# Nanobody edits against an NlpC/P60 domain protein

The target is a bacterial NlpC/P60 domain-containing protein, and the sequence used may cover only one domain. The site joins a helical face to neighboring strands and loops.

Target sequence: MKRLNNMEASGISREEKIKKLIETAVSLIGRPYEYGAYLNPAADKKIAFDCSSFIQYIFGKVGMELPRSTILQAAAPGKEVSGKTGDEMMPGDVIFFEGNIGHYRHDLFPGRKIFVGHAGLFIGNNRIIHATNNVSVSGVVGQFLNELPAPPYNIVLIKRFF

Starting nanobody: EVQLVESGGGLVQPGGSLRLSCAASGFFLIVYDMSWVRQAPGKGLEWIGRIDMLGITKYNPSLKSLVTISRDNSKNTLYLQMNSLRAEDTATYYCARIDERYGRHFDIWGQGTTVTVSS

A model of the two together, with the target as the first chain:
């Protein structure tokens, strides 16, 4: 008798996890944005997201439990993707954008000036999916990464969690 | 290895219908805008239409009433439905991937499948 979730983490290839991650993210396009939204298993009908609950939800679908807050997601174990080391972004990478209010988190990033205010999923082909709310765009949306305005979309960290 | 393989071509009578398939491997179809393009014998390439990751389509206005593009992401397969076929629709039909990393262009093509509309 089956007792585990529909996806067995040890039996699923990295590519299958990435495919499922992207498919889940795309299926959520159009869902509304709600600041402070969180996952509630008892109220599974919740269809709104903020940037970090969106990331938490989609990674949960592939068996990876990430923290609720954006800054803790940025600090979670994973490979840091950097152009300075010659790394290229790949589908499944999480892009973290600079925050506008707050303090650098030297407790989480010793010796670095990192404060994170937003996050999104890179799906390849110059595309990002994220839950966002600004004057032009609200909800879970897909956008071309190179067309995002900076500010407020200044990239400060990119993470590859699997 | 990145690959597109068309199938479903063949001989069809005028007024008939045909559904072409394009099987994708080596990449996730949903991440790319995809197009169908055709080439009649002795002629240049003619764009038929495209489908984006949300399933929203855009068509060549001259062909809009005759064709429908769809896809099945679980099978990583793109489709072209053609109706009311005419002799001038005789062509080799290609699916093509649109790359957006360095500007928009077709970067991967299938080998094509031939449709012949004849009595």
């Amino acid at each position: 008798m089956k007792r585990l979730n529909n996806m067995e983490a040890s039996g699923i290839s990295r590519e299958e996890k990435i495919k499922k991650l992207i498919e889940t993210a795309v299926s959520l396009i159009g869902r509304p944005y709600e600041y402070g939204a969180y996952l509630n298993p008892a109220a599974d009908k919740k269809i709104a997201f903020d940037c970090s609950s969106f990331i938490q939800y989609i990674f949960g679908k592939v068996g990876m439990e990430l923290p609720r807050s954006t800054i803790l997601q940025a600090a979670a174990p994973g490979k840091e993707v950097s152009g300075k080391t010659g790394d290229e972004m790949m589908p499944g990478d999480v892009i973290f954008f600079e925050g506008n209010i707050g303090h650098y988190r030297h407790d989480l990033f010793p010796g670095r000036k990192i404060f994170v205010g937003h996050a999104g999923l890179f799906i390849g082909n110059n595309r990002i999916i994220h839950a966002t709310n600004n004057v032009s765009v609200s909800g879970v949306v897909g956008q071309f990464l190179n067309e995002l305005p900076a500010p407020p979309y200044n990239i400060v960290l990119i993470k590859r969690f699997f | 290895e990145v690959q597109l393989v068309e199938s479903g071509g063949g001989l069809v009578q005028p007024g008939g219908s045909l559904r072409l398939s394009c099987a994708a491997s080596g990449f996730f179809l949903i991440v790319y805008d995809m197009s169908w393009v055709r080439q009649a014998p002795g002629k240049g390439l003619e764009w038929i239409g495209r489908i984006d990751m949300l399933g929203i389509t855009k068509y060549n206005p001259s062909l809009k009433s005759l064709v429908t593009i769809s896809r099945d992401n679980s099978k990583n397969t793109l489709y072209l439905q053609m109706n009311s076929l005419r002799a001038e629709d005789t062509a080799t039909y290609y699916c093509a991937r649109i790359d957006e990393r360095y500007g928009r262009h077709f970067d991967i093509w299938g080998q094509g499948t031939t449709v012949t509309v004849s009595s």

All structures and changes in binding described here come from computation, not experiment. Numbering is sequential along each chain rather than by an antibody scheme, and residues belong to the nanobody unless marked as the target's. Each step edits the reference, the best design so far.

Initially, CDR1 lies across the target helix and reaches target Asn125 and Arg127. Leu54 of CDR2 meets target Ile29, while Glu100 of CDR3 engages target Asn125, Arg127 and Phe144.

## CDR1 and its neighbors

Step 1 puts phenylalanine in place of Ile30 and isoleucine in place of Val31, for a predicted loss. Ile30 rests on target Val26, while Val31 fits against target Ile22, Ile123 and Gly124 and makes a backbone hydrogen bond with target Arg127. Larger side chains might crowd these sites, but no reliable model of the complex shows this.

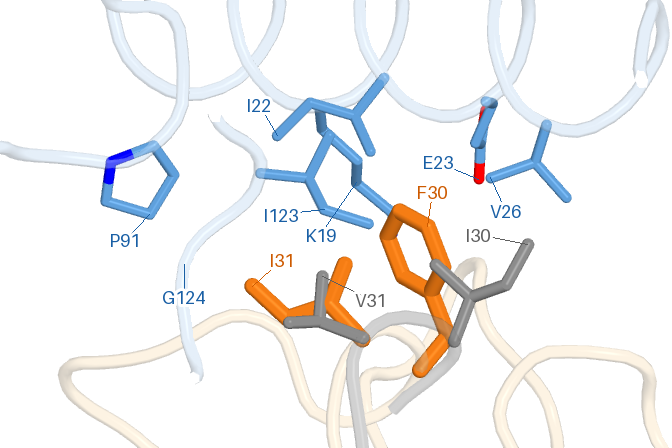
Phenylalanine in place of Ile30 and isoleucine in place of Val31, with old side chains gray, new ones orange and target residues, including Ile22, Val26 and Ile123, blue. Here and below, any dashes link polar atoms that lie close in one sampled model; a bond that most other predictions lack is treated as absent in the text.

With threonine in place of Tyr32 and proline in place of Asp99, step 2 comes out far behind in the prediction. Tyr32 lies against target Asn125, which Asp99 only grazes. The variant's placement is uncertain, though threonine offers less packing surface and proline could constrain CDR3.

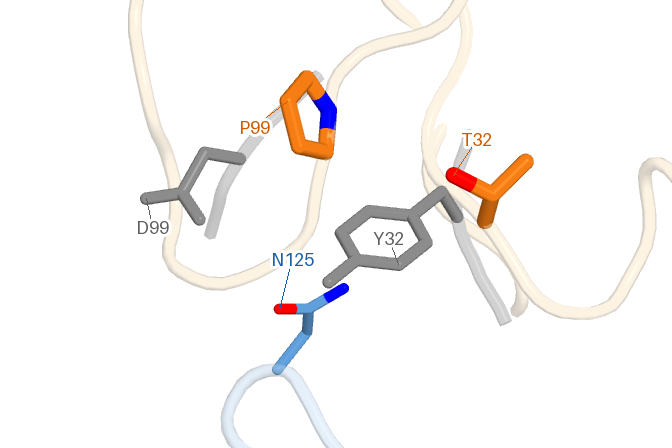
Threonine in place of Tyr32 and proline in place of Asp99, beside target Asn125.

Step 3 pairs threonine in place of Tyr32 with tyrosine in place of Leu54, and the predicted loss is large. No dependable binding mode emerges. Removing the ring beside target Asn125 or crowding the aliphatic contact with target Ile29 could each be responsible.

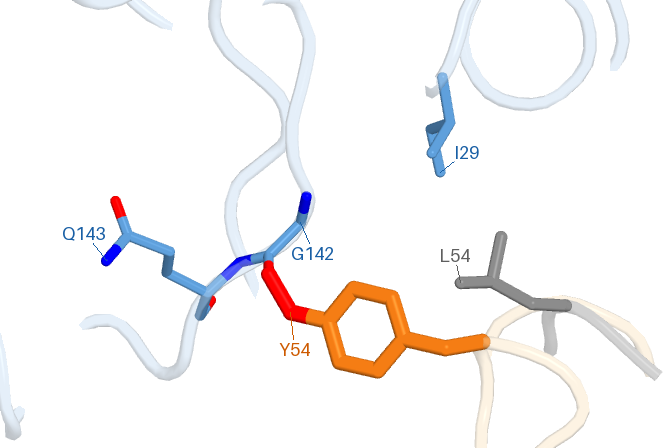
Tyrosine in place of Leu54, near target Ile29, Gly142 and Gln143.

Proline in place of Phe28 and glutamate in place of Asp99 give step 4 a large predicted loss. Phe28 covers target Ile18, Lys19 and Ile22, a stretch of helix that proline is probably too small to span. The new contacts are unresolved, and the longer acid near target Asn125 may also contribute.

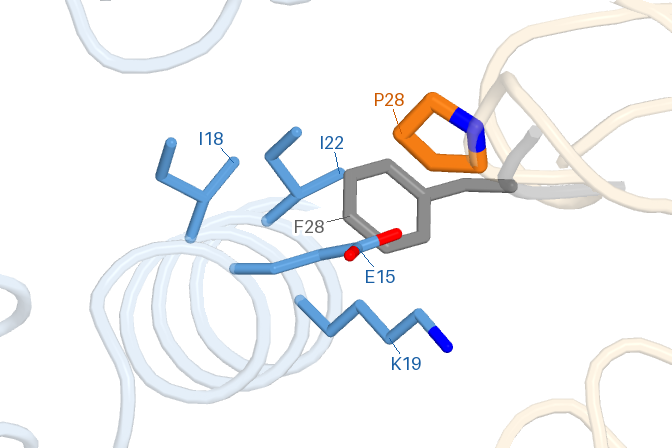
Proline in place of Phe28, facing target Glu15, Ile18, Lys19 and Ile22.

## From the helix to the asparagine loop

Step 5 combines isoleucine in place of Val31, asparagine in place of Asp99, glutamine in place of Glu100 and proline in place of Arg104. It comes out behind in the prediction, without a clear docking arrangement. Neutral glutamine cannot keep the Glu100 salt bridge to target Arg127. Arg104 has no stable target contact, but proline there might reshape CDR3.

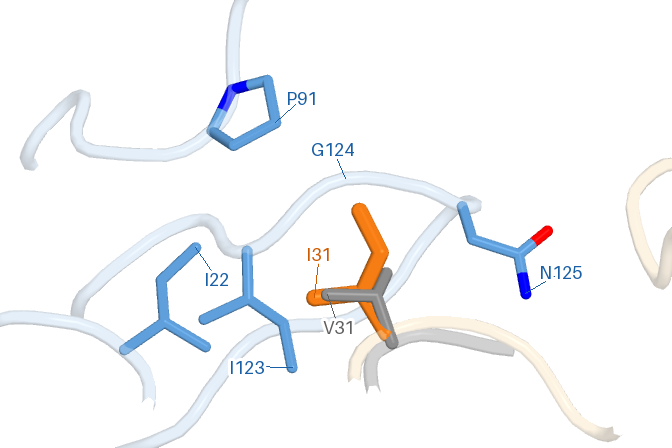
Isoleucine in place of Val31, among target Ile22, Pro91, Ile123 and Gly124.

In step 6, isoleucine in place of Val31 and valine in place of Met53 bring a large predicted loss. Met53 brushes target Val26, Ile29, Ile123, Arg127 and Gly142. Valine may be too short to reach this surface, although the variant cannot be positioned with confidence.

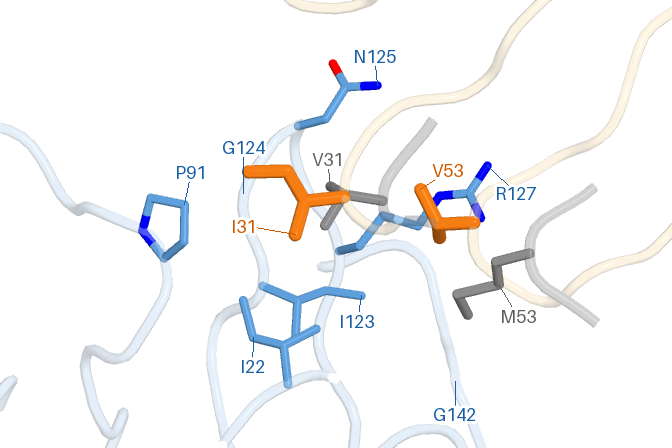
Isoleucine in place of Val31 and valine in place of Met53, near target Ile22, Ile123 and Arg127.

Step 7, with leucine in place of Ile30 and serine in place of Glu100, comes out behind in the prediction. Besides its salt bridge, Glu100 leans on target Asn125 and Phe144 and shares a backbone hydrogen bond with the former. Serine lacks its reach and charge, but the modelled complex is too uncertain to show what survives.

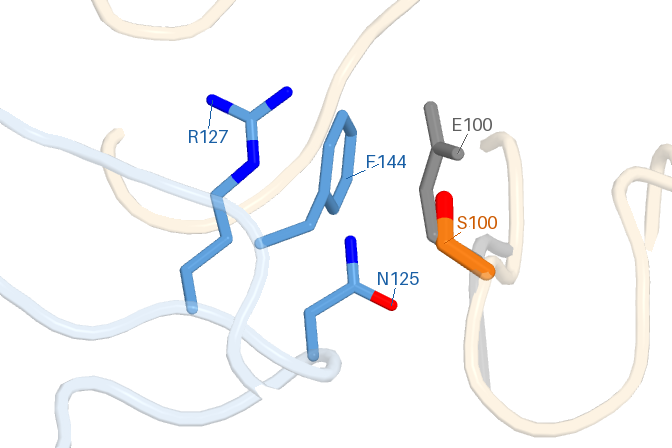
Serine in place of Glu100, beside target Asn125, Arg127 and Phe144.

Step 8 introduces tryptophan in place of Phe28, isoleucine in place of Val31, isoleucine in place of Met53 and asparagine in place of Arg101. The predicted gain is large. Trp28 keeps the phenylalanine's helix contacts and extends to target Glu15, and Ile53 settles against target Arg127. Ile31 retains only target Ile22, while Asn101 skims target Asn125 and Asn126.

Elsewhere, Ile30 reaches target Glu23, and backbone hydrogen bonds now join Ile98 to target Asn125 and Glu100 to target Asn126, although Glu100 loses its salt bridge. Broader helix coverage and closer loop pairing plausibly outweigh that loss, but no single edit can be credited. All four enter the new reference.

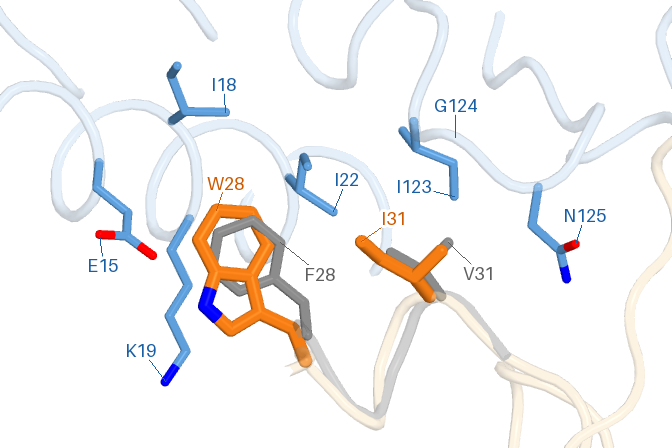
Tryptophan in place of Phe28 and isoleucine in place of Val31, with target Glu15, Ile18, Lys19, Ile22 and Gly124.

## The strand arginine and the helical face

Histidine in place of Asp33 and aspartate in place of Ile53 leave step 9 far behind in the prediction. In the reference, Asp33 pairs with the charge of target Arg127 while Ile53 packs against the same residue. No trustworthy complex results, suggesting that an acid at position 53 cannot substitute for this arrangement.

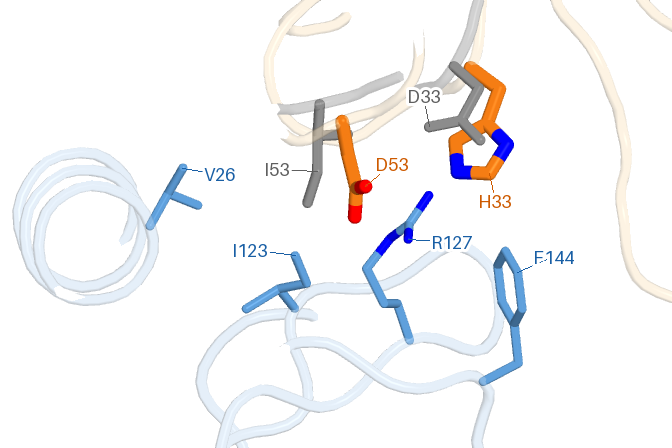
Histidine in place of Asp33 and aspartate in place of Ile53, overlaid on the reference pose near target Ile123 and Arg127.

Step 10 restores phenylalanine in place of Trp28 and arginine in place of Asn101, for a large predicted loss. Both positions keep their target partners, and the Glu100 salt bridge returns, so the contacts do not explain the result. At least one of Trp28 and Asn101 evidently matters.

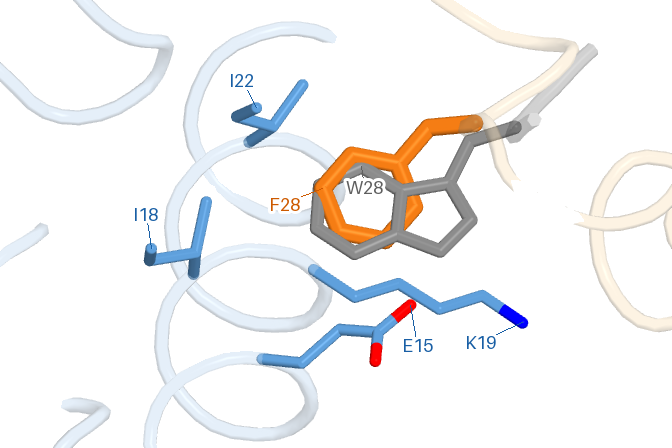
Phenylalanine in place of Trp28, against target Glu15, Ile18, Lys19 and Ile22.

Step 11 puts aspartate in place of Trp28 and isoleucine in place of Glu100, and comes out far behind in the prediction. Its binding geometry is unsettled. A small acid seems poorly suited to target Ile18 and Ile22 and may repel target Glu15, while branched isoleucine could disturb hydrogen bonding with target Asn125 and Asn126.

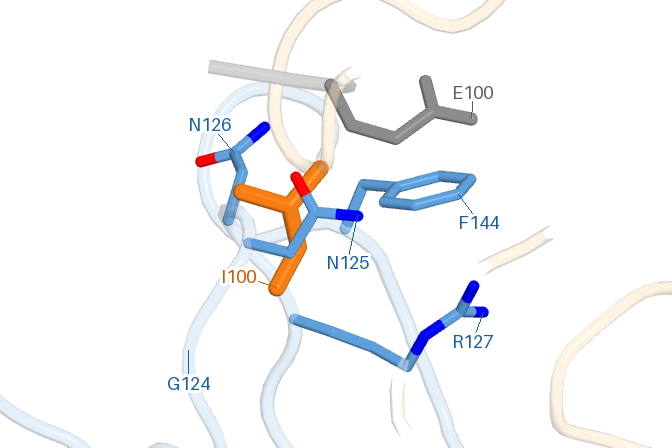
Isoleucine in place of Glu100, overlaid on the reference pose near target Asn125, Asn126, Arg127 and Phe144.

## CDR3 and the helix contacts

Asparagine in place of Asp99 and tyrosine in place of Phe106 give step 12 a predicted gain. Position 99 still only grazes target Asn125, and position 106 has no lasting target contact before or after. The contacts offer no explanation, though an effect on CDR3 shape or charge is possible. Both edits join the reference.

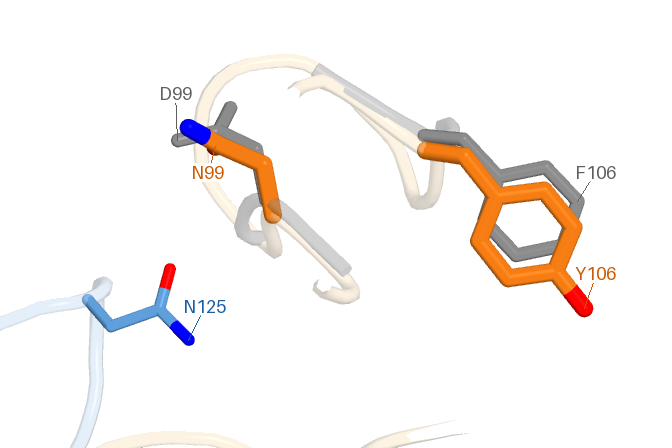
Asparagine in place of Asp99 and tyrosine in place of Phe106, with target Asn125.

In step 13, methionine in place of Trp28 and phenylalanine in place of Ile30 produce a large predicted loss. Met28 holds only target Lys19, and Phe30 trades target Val26 for target Lys19 and Ile22. Reduced coverage of the helix is a likely cause, and the returning Glu100 salt bridge does not compensate.

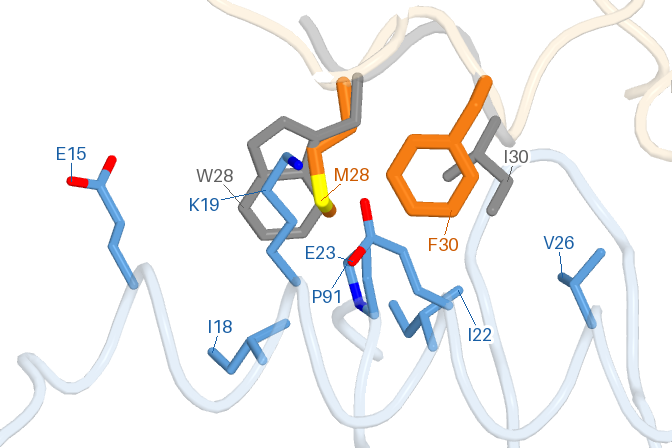
Methionine in place of Trp28 and phenylalanine in place of Ile30, along the target helix from Glu15 to Val26.

Step 14 combines phenylalanine in place of Ile30, leucine in place of Tyr32, tyrosine in place of Ile53 and valine in place of Glu100. It comes out far behind in the prediction. The replaced residues touch the target's helix, asparagine loop and Arg127, and without a credible bound structure the cause remains open.

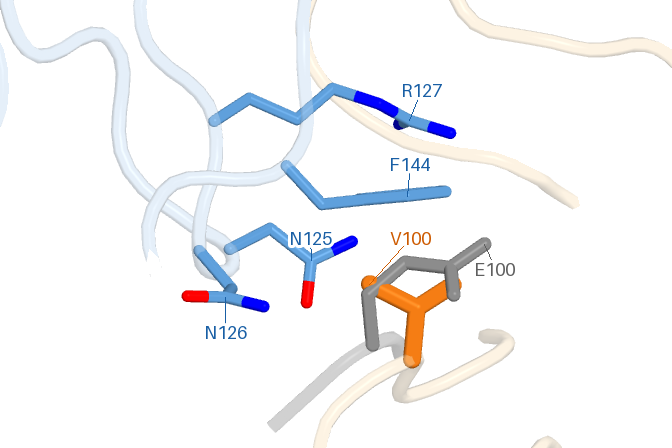
Valine in place of Glu100, near target Asn125, Asn126, Arg127 and Phe144.

## CDR2 and the loop contacts

Step 15 puts valine in place of Leu54 and asparagine in place of Glu100, and comes out ahead in the prediction. Val54 still meets target Ile29. Asn100 no longer packs against target Asn125, but keeps the backbone hydrogen bonds to target Asn125 and Asn126 and the contact with target Phe144. A short amide may do this job without the cost of an unpaired charge, though its share of the gain is not isolated. Both edits carry into the reference.

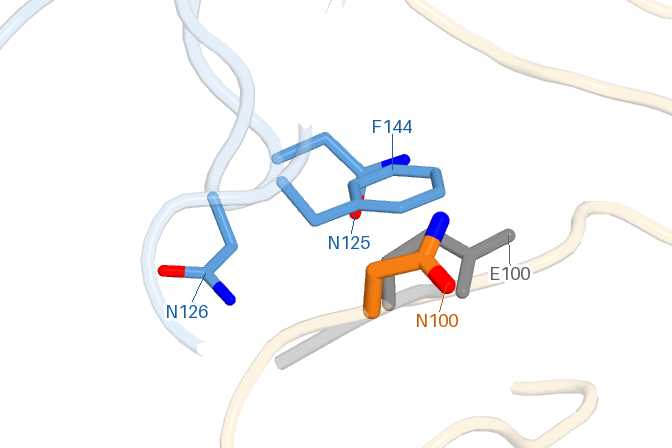
Asparagine in place of Glu100, beside target Asn125, Asn126 and Phe144.

With phenylalanine in place of Ile30 and tyrosine in place of Ile53, step 16 shows a large predicted loss. Phe30 again leaves target Val26. Tyr53 spreads onto target Ile29 and Ile123, while Val54 loses its hold on target Ile29. The rings appear to displace useful packing as they add their own.

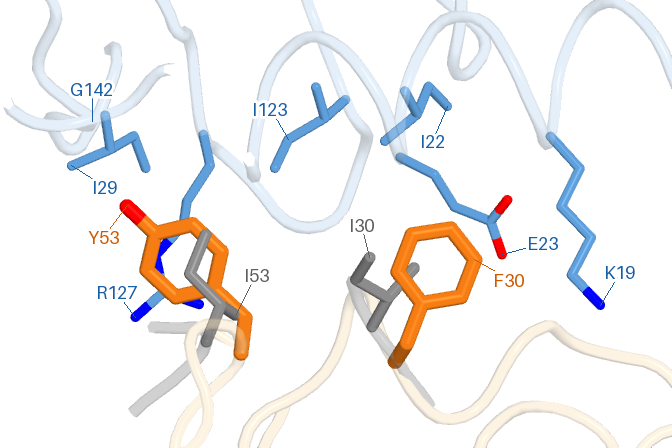
Phenylalanine in place of Ile30 and tyrosine in place of Ile53, with target Ile22, Glu23, Ile29 and Arg127.

Step 17 introduces leucine in place of Ile30, phenylalanine in place of Tyr32, tyrosine in place of Asn99 and serine in place of Asn100. The predicted loss is large. Leu30 adds target Ile22, and Phe32 and Tyr99 keep their predecessors' contacts. Ser100, however, only skims the target, and the backbone hydrogen bonds at positions 98 and 100 disappear, making weakened loop pairing the likeliest explanation.

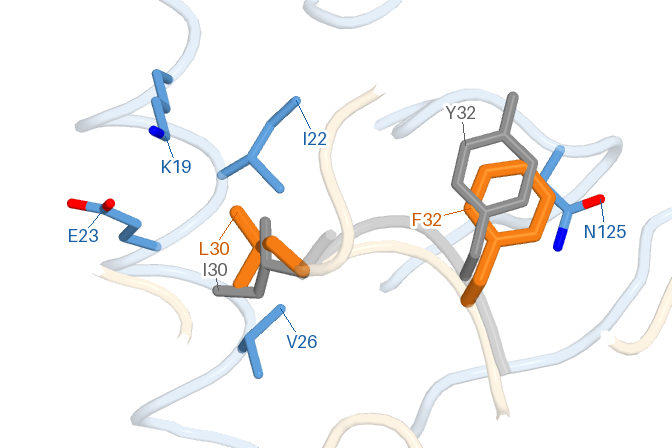
Leucine in place of Ile30 and phenylalanine in place of Tyr32, with target Ile22, Glu23, Val26 and Asn125.

Step 18 puts glycine in place of Tyr32, glutamate in place of Asp33, valine in place of Ile53 and glutamine in place of Asn100. It comes out far behind in the prediction, with no well-defined interface. Glycine and valine remove packing surface beside target Asn125 and Arg127, while the longer polar side chains may overshoot their partners.

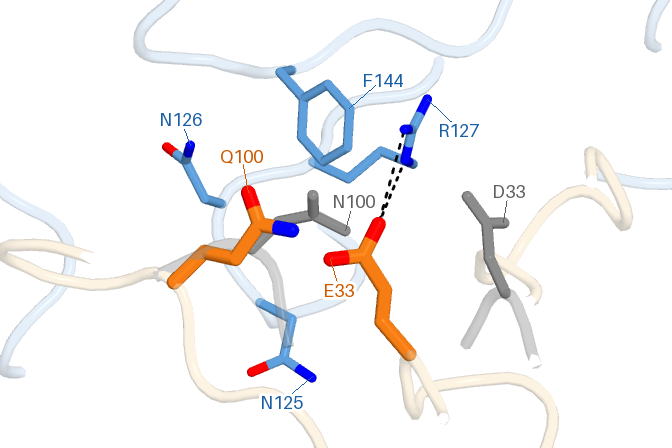
Glutamate in place of Asp33 and glutamine in place of Asn100, near target Asn125, Asn126, Arg127 and Phe144.

## The whole interface

The best design is the reference from step 15. It has a confidently modelled interface and a large predicted gain over the start, carrying Trp28, Ile31, Ile53, Val54, Asn99, Asn100, Asn101 and Tyr106.

Final nanobody: EVQLVESGGGLVQPGGSLRLSCAASGFWLIIYDMSWVRQAPGKGLEWIGRIDIVGITKYNPSLKSLVTISRDNSKNTLYLQMNSLRAEDTATYYCARINNNYGRHYDIWGQGTTVTVSS

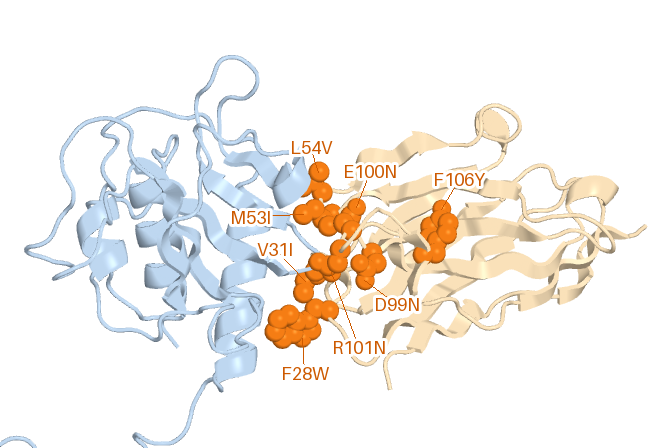
The final complex, with the target pale blue, the nanobody pale orange and side chains that differ from the start as orange spheres.

Because every step combines edits, preferences at single positions are inferences. On the helix, the predictions favor a broad aromatic, Trp28, over target Glu15, Ile18, Lys19 and Ile22, with aliphatic Ile30 against target Glu23 and Val26. Around target Arg127, they favor the short acid Asp33 for a salt bridge and Ile53 for packing, with compact Val54 on nearby target Ile29.

At the asparagine loop, the predictions favor Ile31 against target Gly124, the Tyr32 ring and Asn101 against target Asn125, and a CDR3 that keeps backbone hydrogen bonds through Ile98 and Asn100. Neutral amides suit positions 99 to 101, and a salt bridge from position 100 appears dispensable. The predictions disfavor combinations that shrink position 28 or 32, put rings at 30, 53 or 54, replace Asp33, or loosen the pairing of CDR3 with target Asn125 and Asn126.